Researcher: This site on the nucleoside diphosphate kinase regulator from Erythrobacteraceae mixes greasy side chains with charges of both signs. How does a 68-residue minibinder cover the first without stranding the second?

Target: MSNADQSRPAIHLLDSEADRIADLAYMSKAKAPQAAARLIEEIDRAQIHTSDSLPDDVVTMLSEVDFIDENSGTSRSVTLVWPSEANIDEGRLSILSLVGSGLIGMQQGSSIEWPDRSDTPHILRIEKVSQPARPATEGDNSL

Starting binder: MSEREMKRIMREIFKEVMRENPGESDEKLVELFAERLMALGNDDFTWILSATSDEDLLKYLKRLVAEQ

The predicted pose of the binder on its target:
């Protein structure tokens, strides 16, 4: 495994999701080789969190992510989902897409770099991470 | 570009790819589709191709053609 990109920080994964993401990546090497390879690499170096320790602005499954594509200047919004839940018309982005595999575990304010299908590099800057209506695991704050 | 216009363009390109390449695998059809879509030079299409896995793109394209 190569760490040629300088000081790229480890991604942040929920302990409740990490095994499933790893299993998916290994099972998808034939169908989505670029995304699977990237997920496997990032999982090997990931920082694993409980829900209590994970920052609120980290991309997890079902997070809504607003970002700017610096190559085009375009702002876009997606929801990161499992592959069976992907929906192009609703902006539901599979974790196995080229972009989705780069977003998982990244924190608001971070940038990712992806070559498009023509090998033109894109830099995506994460502007905002919004979590879905989360279960009441934080309900202790309301007591 | 409107979502309706984008769908129309994608549908027509995929129909052309299928018609011109009878008997090709689904994987090859998606590859040929993506090449043609990229050649249009439109940022929205470039994004869709980066934001959608080939498996999901194929399912979507098949649905678009079936909705004629």
């Amino acid at each position: 495994m190569s760490n040629a990109d300088q000081s790229r920080p480890a991604i942040h994964l929920l302990d409740s999701e990490a095994d499933r993401i790893a299993d998916l990546a290994y099972m998808s090497k034939a169908k989505a080789p670029q995304a699977a390879a990237r997920l496997i690499e990032e999982i090997d170096r990931a920082q694993i969190h409980t829900s209590d320790s994970l920052p609120d602005d980290v991309v997890t499954m079902l997070s809504e992510v607003d970002f700017i594509d610096e190559n085009s200047g375009t702002s876009r919004s997606v929801t990161l989902v499992w592959p069976s839940e992907a929906n192009i018309d609703e902006g539901r982005l599979s974790i196995l897409s080229l972009v989705g595999s780069g977003l998982i575990g990244m924190q608001q304010g971070s940038s990712i770099e992806w070559p498009d299908r023509s090998d033109t590099p894109h830099i995506l800057r994460i502007e905002k991470v919004s979590q879905p209506a989360r279960p009441a695991t934080e309900g202790d704050n309301s007591l | 570009m409107s979502e309706r216009e984008m769908k129309r363009i994608m549908r027509e390109i995929f129909k052309e790819v299928m018609r011109e390449n009878p008997g090709e695998s689904d994987e090859k059809l998606v590859e040929l589709f993506a090449e043609r879509l990229m050649a249009l030079g439109n940022d929205d299409f470039t994004w869709i191709l980066s934001a959608t896995s080939d498996e999901d793109l194929l399912k979507y394209l098949k649905r678009l053609v079936a909705e004629q």

Modeller: Every structure and outcome here is a computed prediction, and none comes from an assay.

Researcher: The first trial is p.Trp47Glu. In the binder's third helix, Trp47 rests against target Phe67, Arg76, Val78 and Val99. Is predicted binding up, down or flat?

Modeller: Sharply down, with no reliable placement of the binder. Even with Arg76 nearby, a carboxylate probably cannot replace a ring on this largely nonpolar patch.

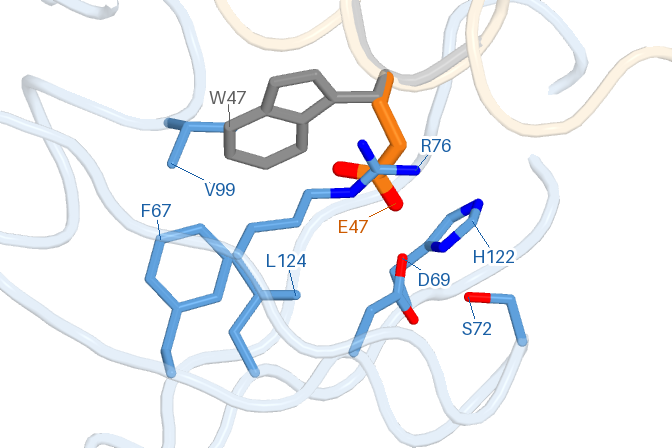
Binder p.Trp47Glu overlaid on the earlier pose near target Phe67, Arg76 and Val99, with the old side chain gray, the new one orange and target residues blue. In every panel, a dashed line is a polar contact in that particular model; the text goes by what most predictions agree on, which may be fewer bonds.

Researcher: Leu57, in the binder's fourth helix, only grazes target Arg117. If p.Leu57Ala were built, would it be expected to beat the best design so far?

Modeller: Probably not; they would be even. Alanine makes no stable contact, but there seems little to lose. Leucine stays.

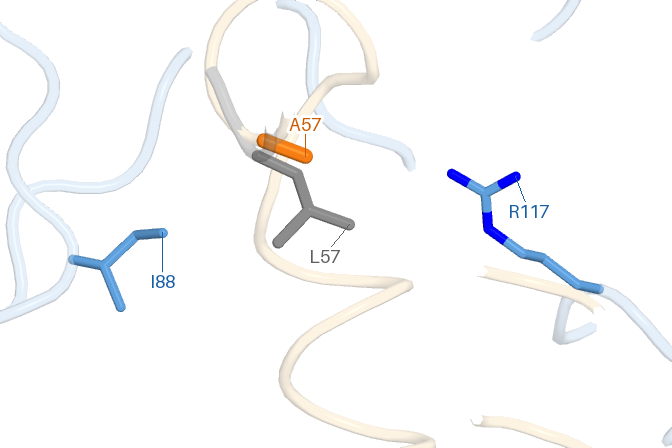
Binder p.Leu57Ala with target Ile88 and Arg117.

Researcher: Binder Leu49, in the third helix, lies against target Arg117 and hydrogen-bonds to it through the backbone. Does modelled binding survive p.Leu49His?

Modeller: Yes, about intact. Histidine merely brushes Arg117, which also loses its contacts with binder Ala34 and Asp54. Binder Trp47 reaches target Trp114, perhaps compensating. The mutation is not kept.

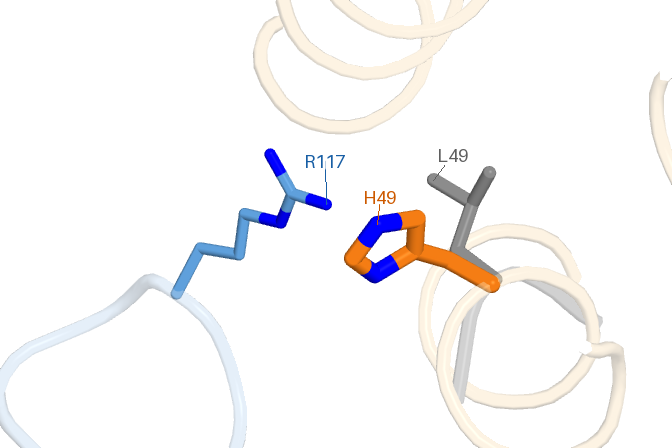
Binder p.Leu49His with target Arg117.

Researcher: Does p.Trp47Gln, replacing the ring on the target's Phe67 patch, weaken or strengthen the predicted association?

Modeller: It weakens it greatly, leaving no dependable pose. Glutamine is neutral, so losing the aromatic surface, more than adding charge, likely explains both polar substitutions.

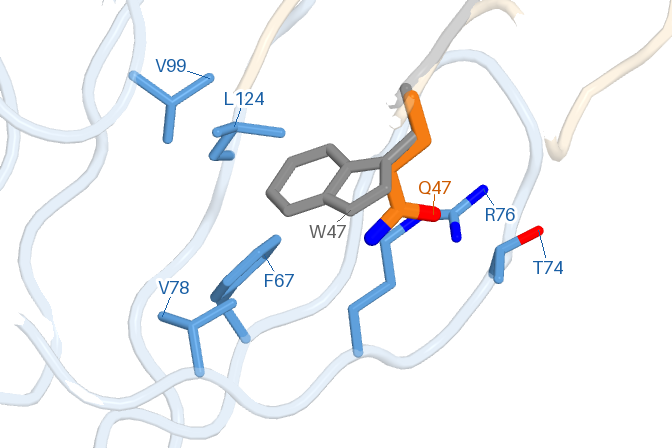
Binder p.Trp47Gln overlaid on the earlier pose near target Phe67, Arg76, Val78 and Val99.

Researcher: Asp43, in the binder's third helix, makes a backbone hydrogen bond to target Arg76. Does p.Asp43Ile retain less computed affinity?

Modeller: No, about the same. The bond persists, as it needs no particular side chain. Aspartate remains.

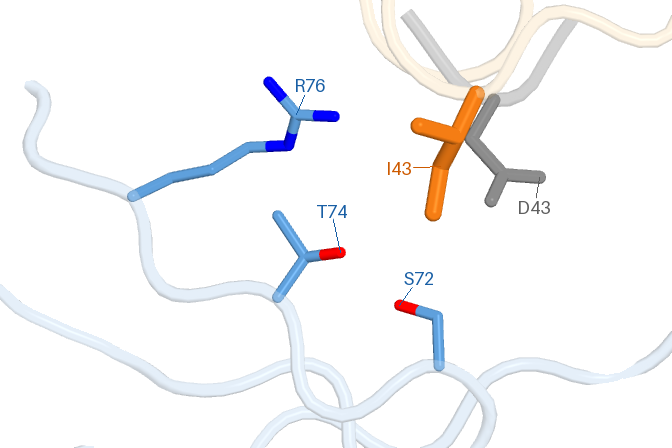
Binder p.Asp43Ile with target Ser72, Thr74 and Arg76.

Researcher: Does p.Leu49Phe, changing the leucine against target Arg117, strengthen or weaken the modelled complex?

Modeller: It weakens it, and the pose becomes uncertain. Since histidine is tolerated, the larger, wholly nonpolar ring may fit poorly here.

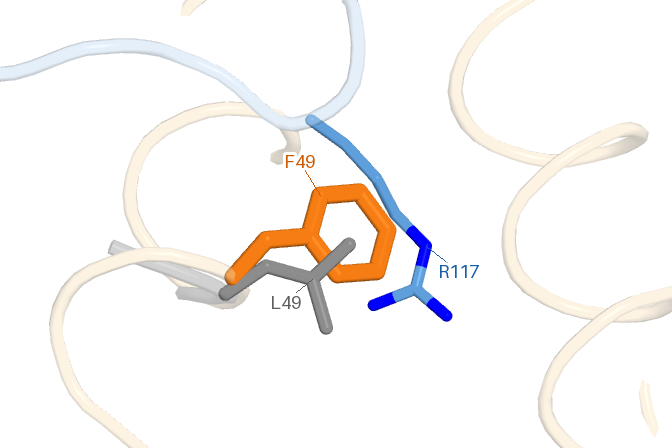
Binder p.Leu49Phe with target Arg117.

Researcher: With p.Trp47Phe, at the position facing target Phe67, Arg76, Val78 and Val99, is predicted binding up, down or flat?

Modeller: Up. Phenylalanine touches the same residues, so the contacts alone don't explain the gain. A smaller ring may settle more easily while keeping the patch covered. This becomes the best design so far.

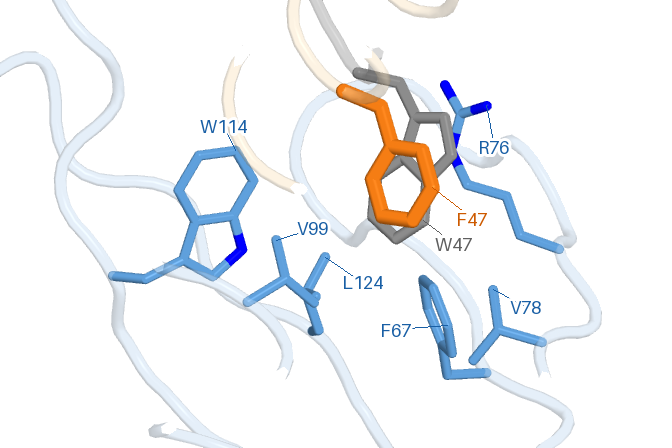
Binder p.Trp47Phe with target Phe67, Arg76, Val78 and Val99.

Researcher: In that design, fourth-helix Arg63 forms a salt bridge with target Asp89. Would p.Arg63Asn be expected to bind better?

Modeller: Probably not; the two come out level. Asparagine has no lasting contact, suggesting that the bridge adds little, as is common where water competes for charges. Arginine stays.

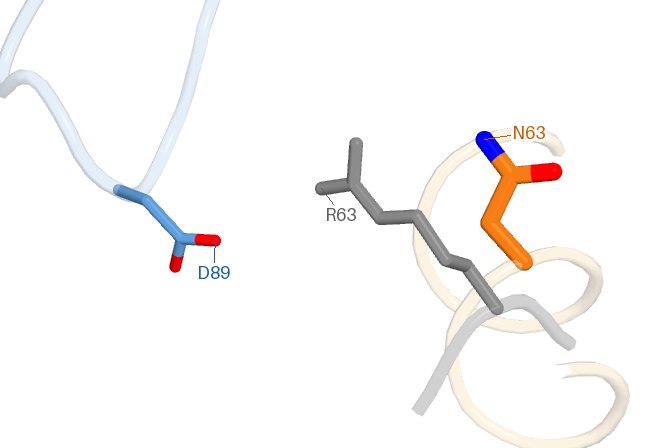
Binder p.Arg63Asn with target Asp89.

Researcher: Ser50, in the binder's third helix, hydrogen-bonds backbone to backbone with target Leu98 and Val99, and touches Trp114. Does computed binding survive p.Ser50Gly?

Modeller: Yes, and it improves. Glycine keeps those bonds, though the Trp114 contact goes, as does binder Leu49's hydrogen bond to target Arg117. Having no side chain may let the backbones meet more comfortably. Gly50 joins Phe47 in the best design so far.

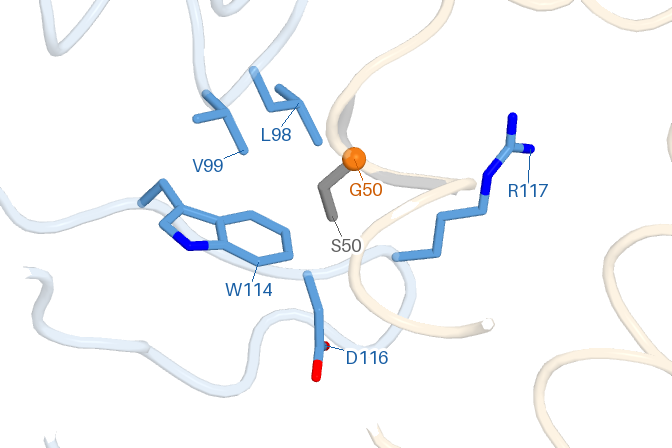
Binder p.Ser50Gly with target Leu98, Val99 and Trp114.

Researcher: Ala34, in the binder's second helix, sits against target Arg117. Does p.Ala34Phe weaken or strengthen the predicted association?

Modeller: It weakens it severely. The ring still touches Arg117, but binder Leu49 loses that contact and binder Ala51 leaves target Leu93. The bulk probably pushes the third helix out of place.

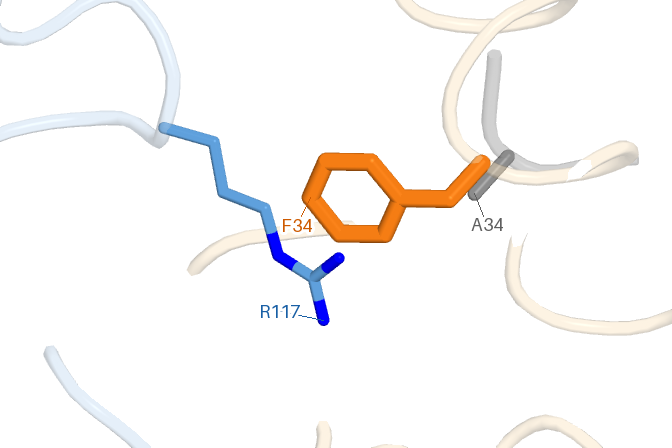
Binder p.Ala34Phe with target Arg117.

Researcher: Does p.Gly50Tyr, where the binder's backbone bonds to target Leu98 and Val99, retain less modelled affinity?

Modeller: Yes, far less. Tyrosine reaches target Trp114, Asp116 and His122, hydrogen-bonding to Asp116, and binder Ala51 gains a backbone bond to target Ser97. But the Leu98 bond goes, along with contacts from binder Ala34, Asp43 and Thr46. New contacts apparently cannot repay a disturbed backbone fit.

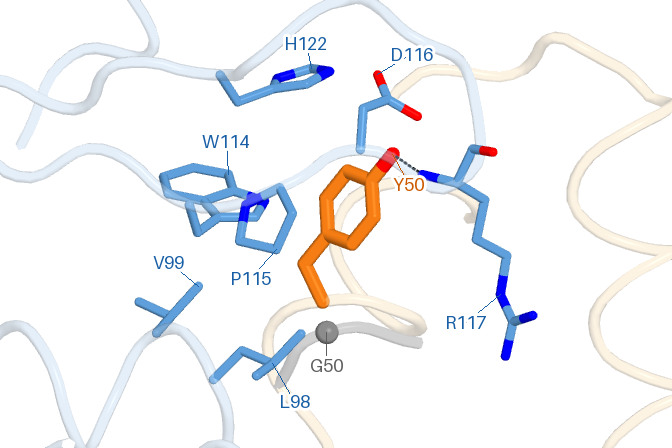
Binder p.Gly50Tyr with target Leu98, Val99, Trp114, Asp116 and His122.

Researcher: Binder Asp43 now touches target Ser72 as well as bonding to Arg76. Does p.Asp43Pro strengthen or weaken the predicted complex?

Modeller: Neither. Proline keeps the Ser72 contact and loses the hydrogen bond, which therefore seems dispensable. The mutation is not carried forward.

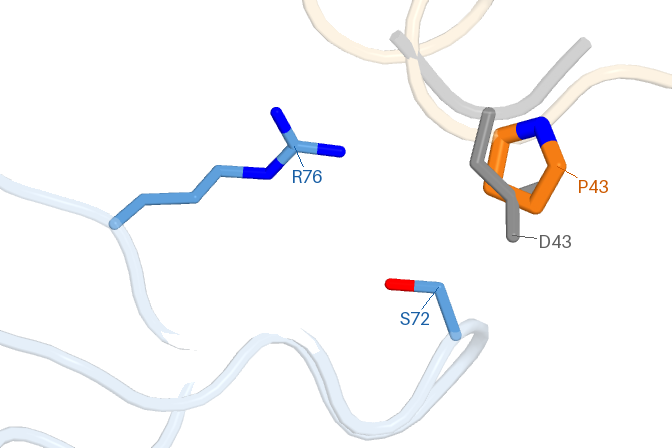
Binder p.Asp43Pro with target Ser72 and Arg76.

Researcher: Ser53, in the loop after the binder's third helix, has no consistent target contact. Is computed binding after p.Ser53Thr up, down or flat?

Modeller: Up, by a large margin. Threonine nestles against target Leu96, probably because its extra methyl group adds nonpolar contact while the hydroxyl is preserved. With Phe47 and Gly50, it makes the best design so far.

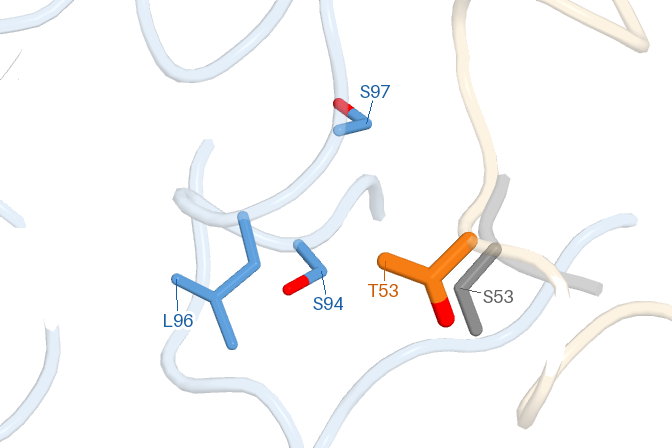
Binder p.Ser53Thr with target Ser94, Leu96 and Ser97.

Researcher: Ala51 ends the binder's third helix, against target Leu93. Would p.Ala51Glu be expected to beat that design?

Modeller: Probably not; it would fall short. Glutamate still touches Leu93, but likely brings too much bulk and charge into nonpolar surroundings.

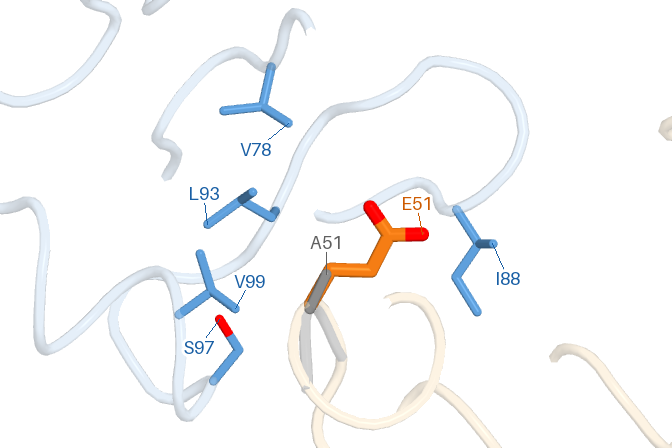
Binder p.Ala51Glu with target Val78, Leu93 and Val99.

Researcher: Does predicted binding survive p.Ala51Tyr, at that same contact with target Leu93?

Modeller: No, it weakens. Tyrosine meets target Val78, Leu93 and Val99, with a backbone bond to Ser97. However, binder Phe47 shifts off both valines toward target Asp69 and Trp114, and binder Asp43 nears the like-charged Asp69. Tyrosine seems to compete for Phe47's place, so alanine stays.

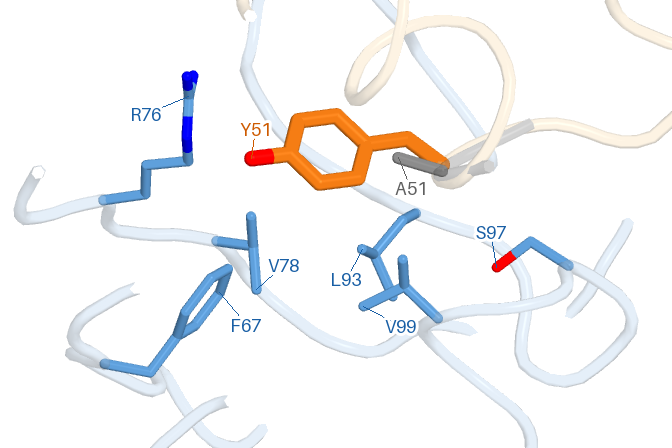
Binder p.Ala51Tyr with target Val78, Leu93, Ser97 and Val99.

Researcher: Tyr60, in the binder's fourth helix, leans on target Ile88 and Asp89, hydrogen-bonding to the latter. Does p.Tyr60Ile weaken or strengthen the modelled association?

Modeller: It does neither. Isoleucine only skims Ile88, so tyrosine's contacts appear to contribute little. The mutation is not kept.

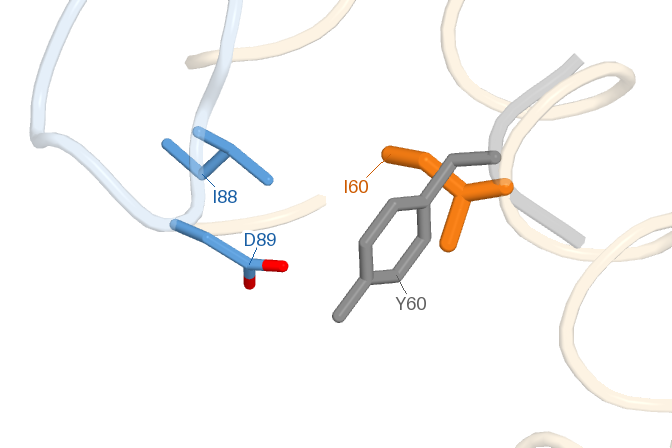
Binder p.Tyr60Ile with target Ile88 and Asp89.

Researcher: Which design is best overall?

Modeller: The one carrying p.Trp47Phe/p.Ser50Gly/p.Ser53Thr. It is predicted to bind far better than the start, with a confidently modelled interface.

Final binder: MSEREMKRIMREIFKEVMRENPGESDEKLVELFAERLMALGNDDFTFILGATTDEDLLKYLKRLVAEQ

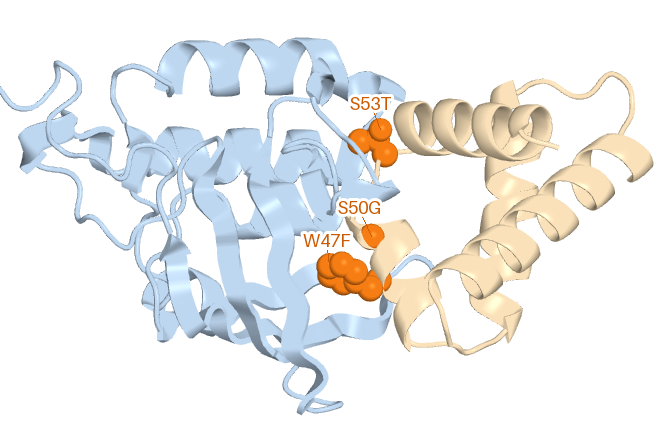
The final complex, with the target pale blue, the binder pale orange and side chains that differ from the start as orange spheres.

Researcher: What does this target want from a binder?

Modeller: The predictions favor a close fit along the binder's third helix and the following loop. Position 47 wants an aromatic ring, preferably phenylalanine, on target Phe67, Arg76, Val78 and Val99. Glycine at 50 suits the backbone bonds to target Leu98 and Val99, and threonine at 53 reaches target Leu96. Alanine is preferred at 34 and 51, against target Arg117 and Leu93 respectively, while 49 accepts leucine or histidine.

Binder positions 43, 57, 60 and 63 tolerate the changes tried. Salt bridges from binder Lys7, Asp44, Asp54 and Glu55 to target Asp89, Arg76, Arg117 and Lys31, respectively, appear in the final model, but no mutation probes them directly. The predictions disfavor glutamate or glutamine at 47, phenylalanine at 49, and bulk at 34, 50 or 51, even when it adds contacts.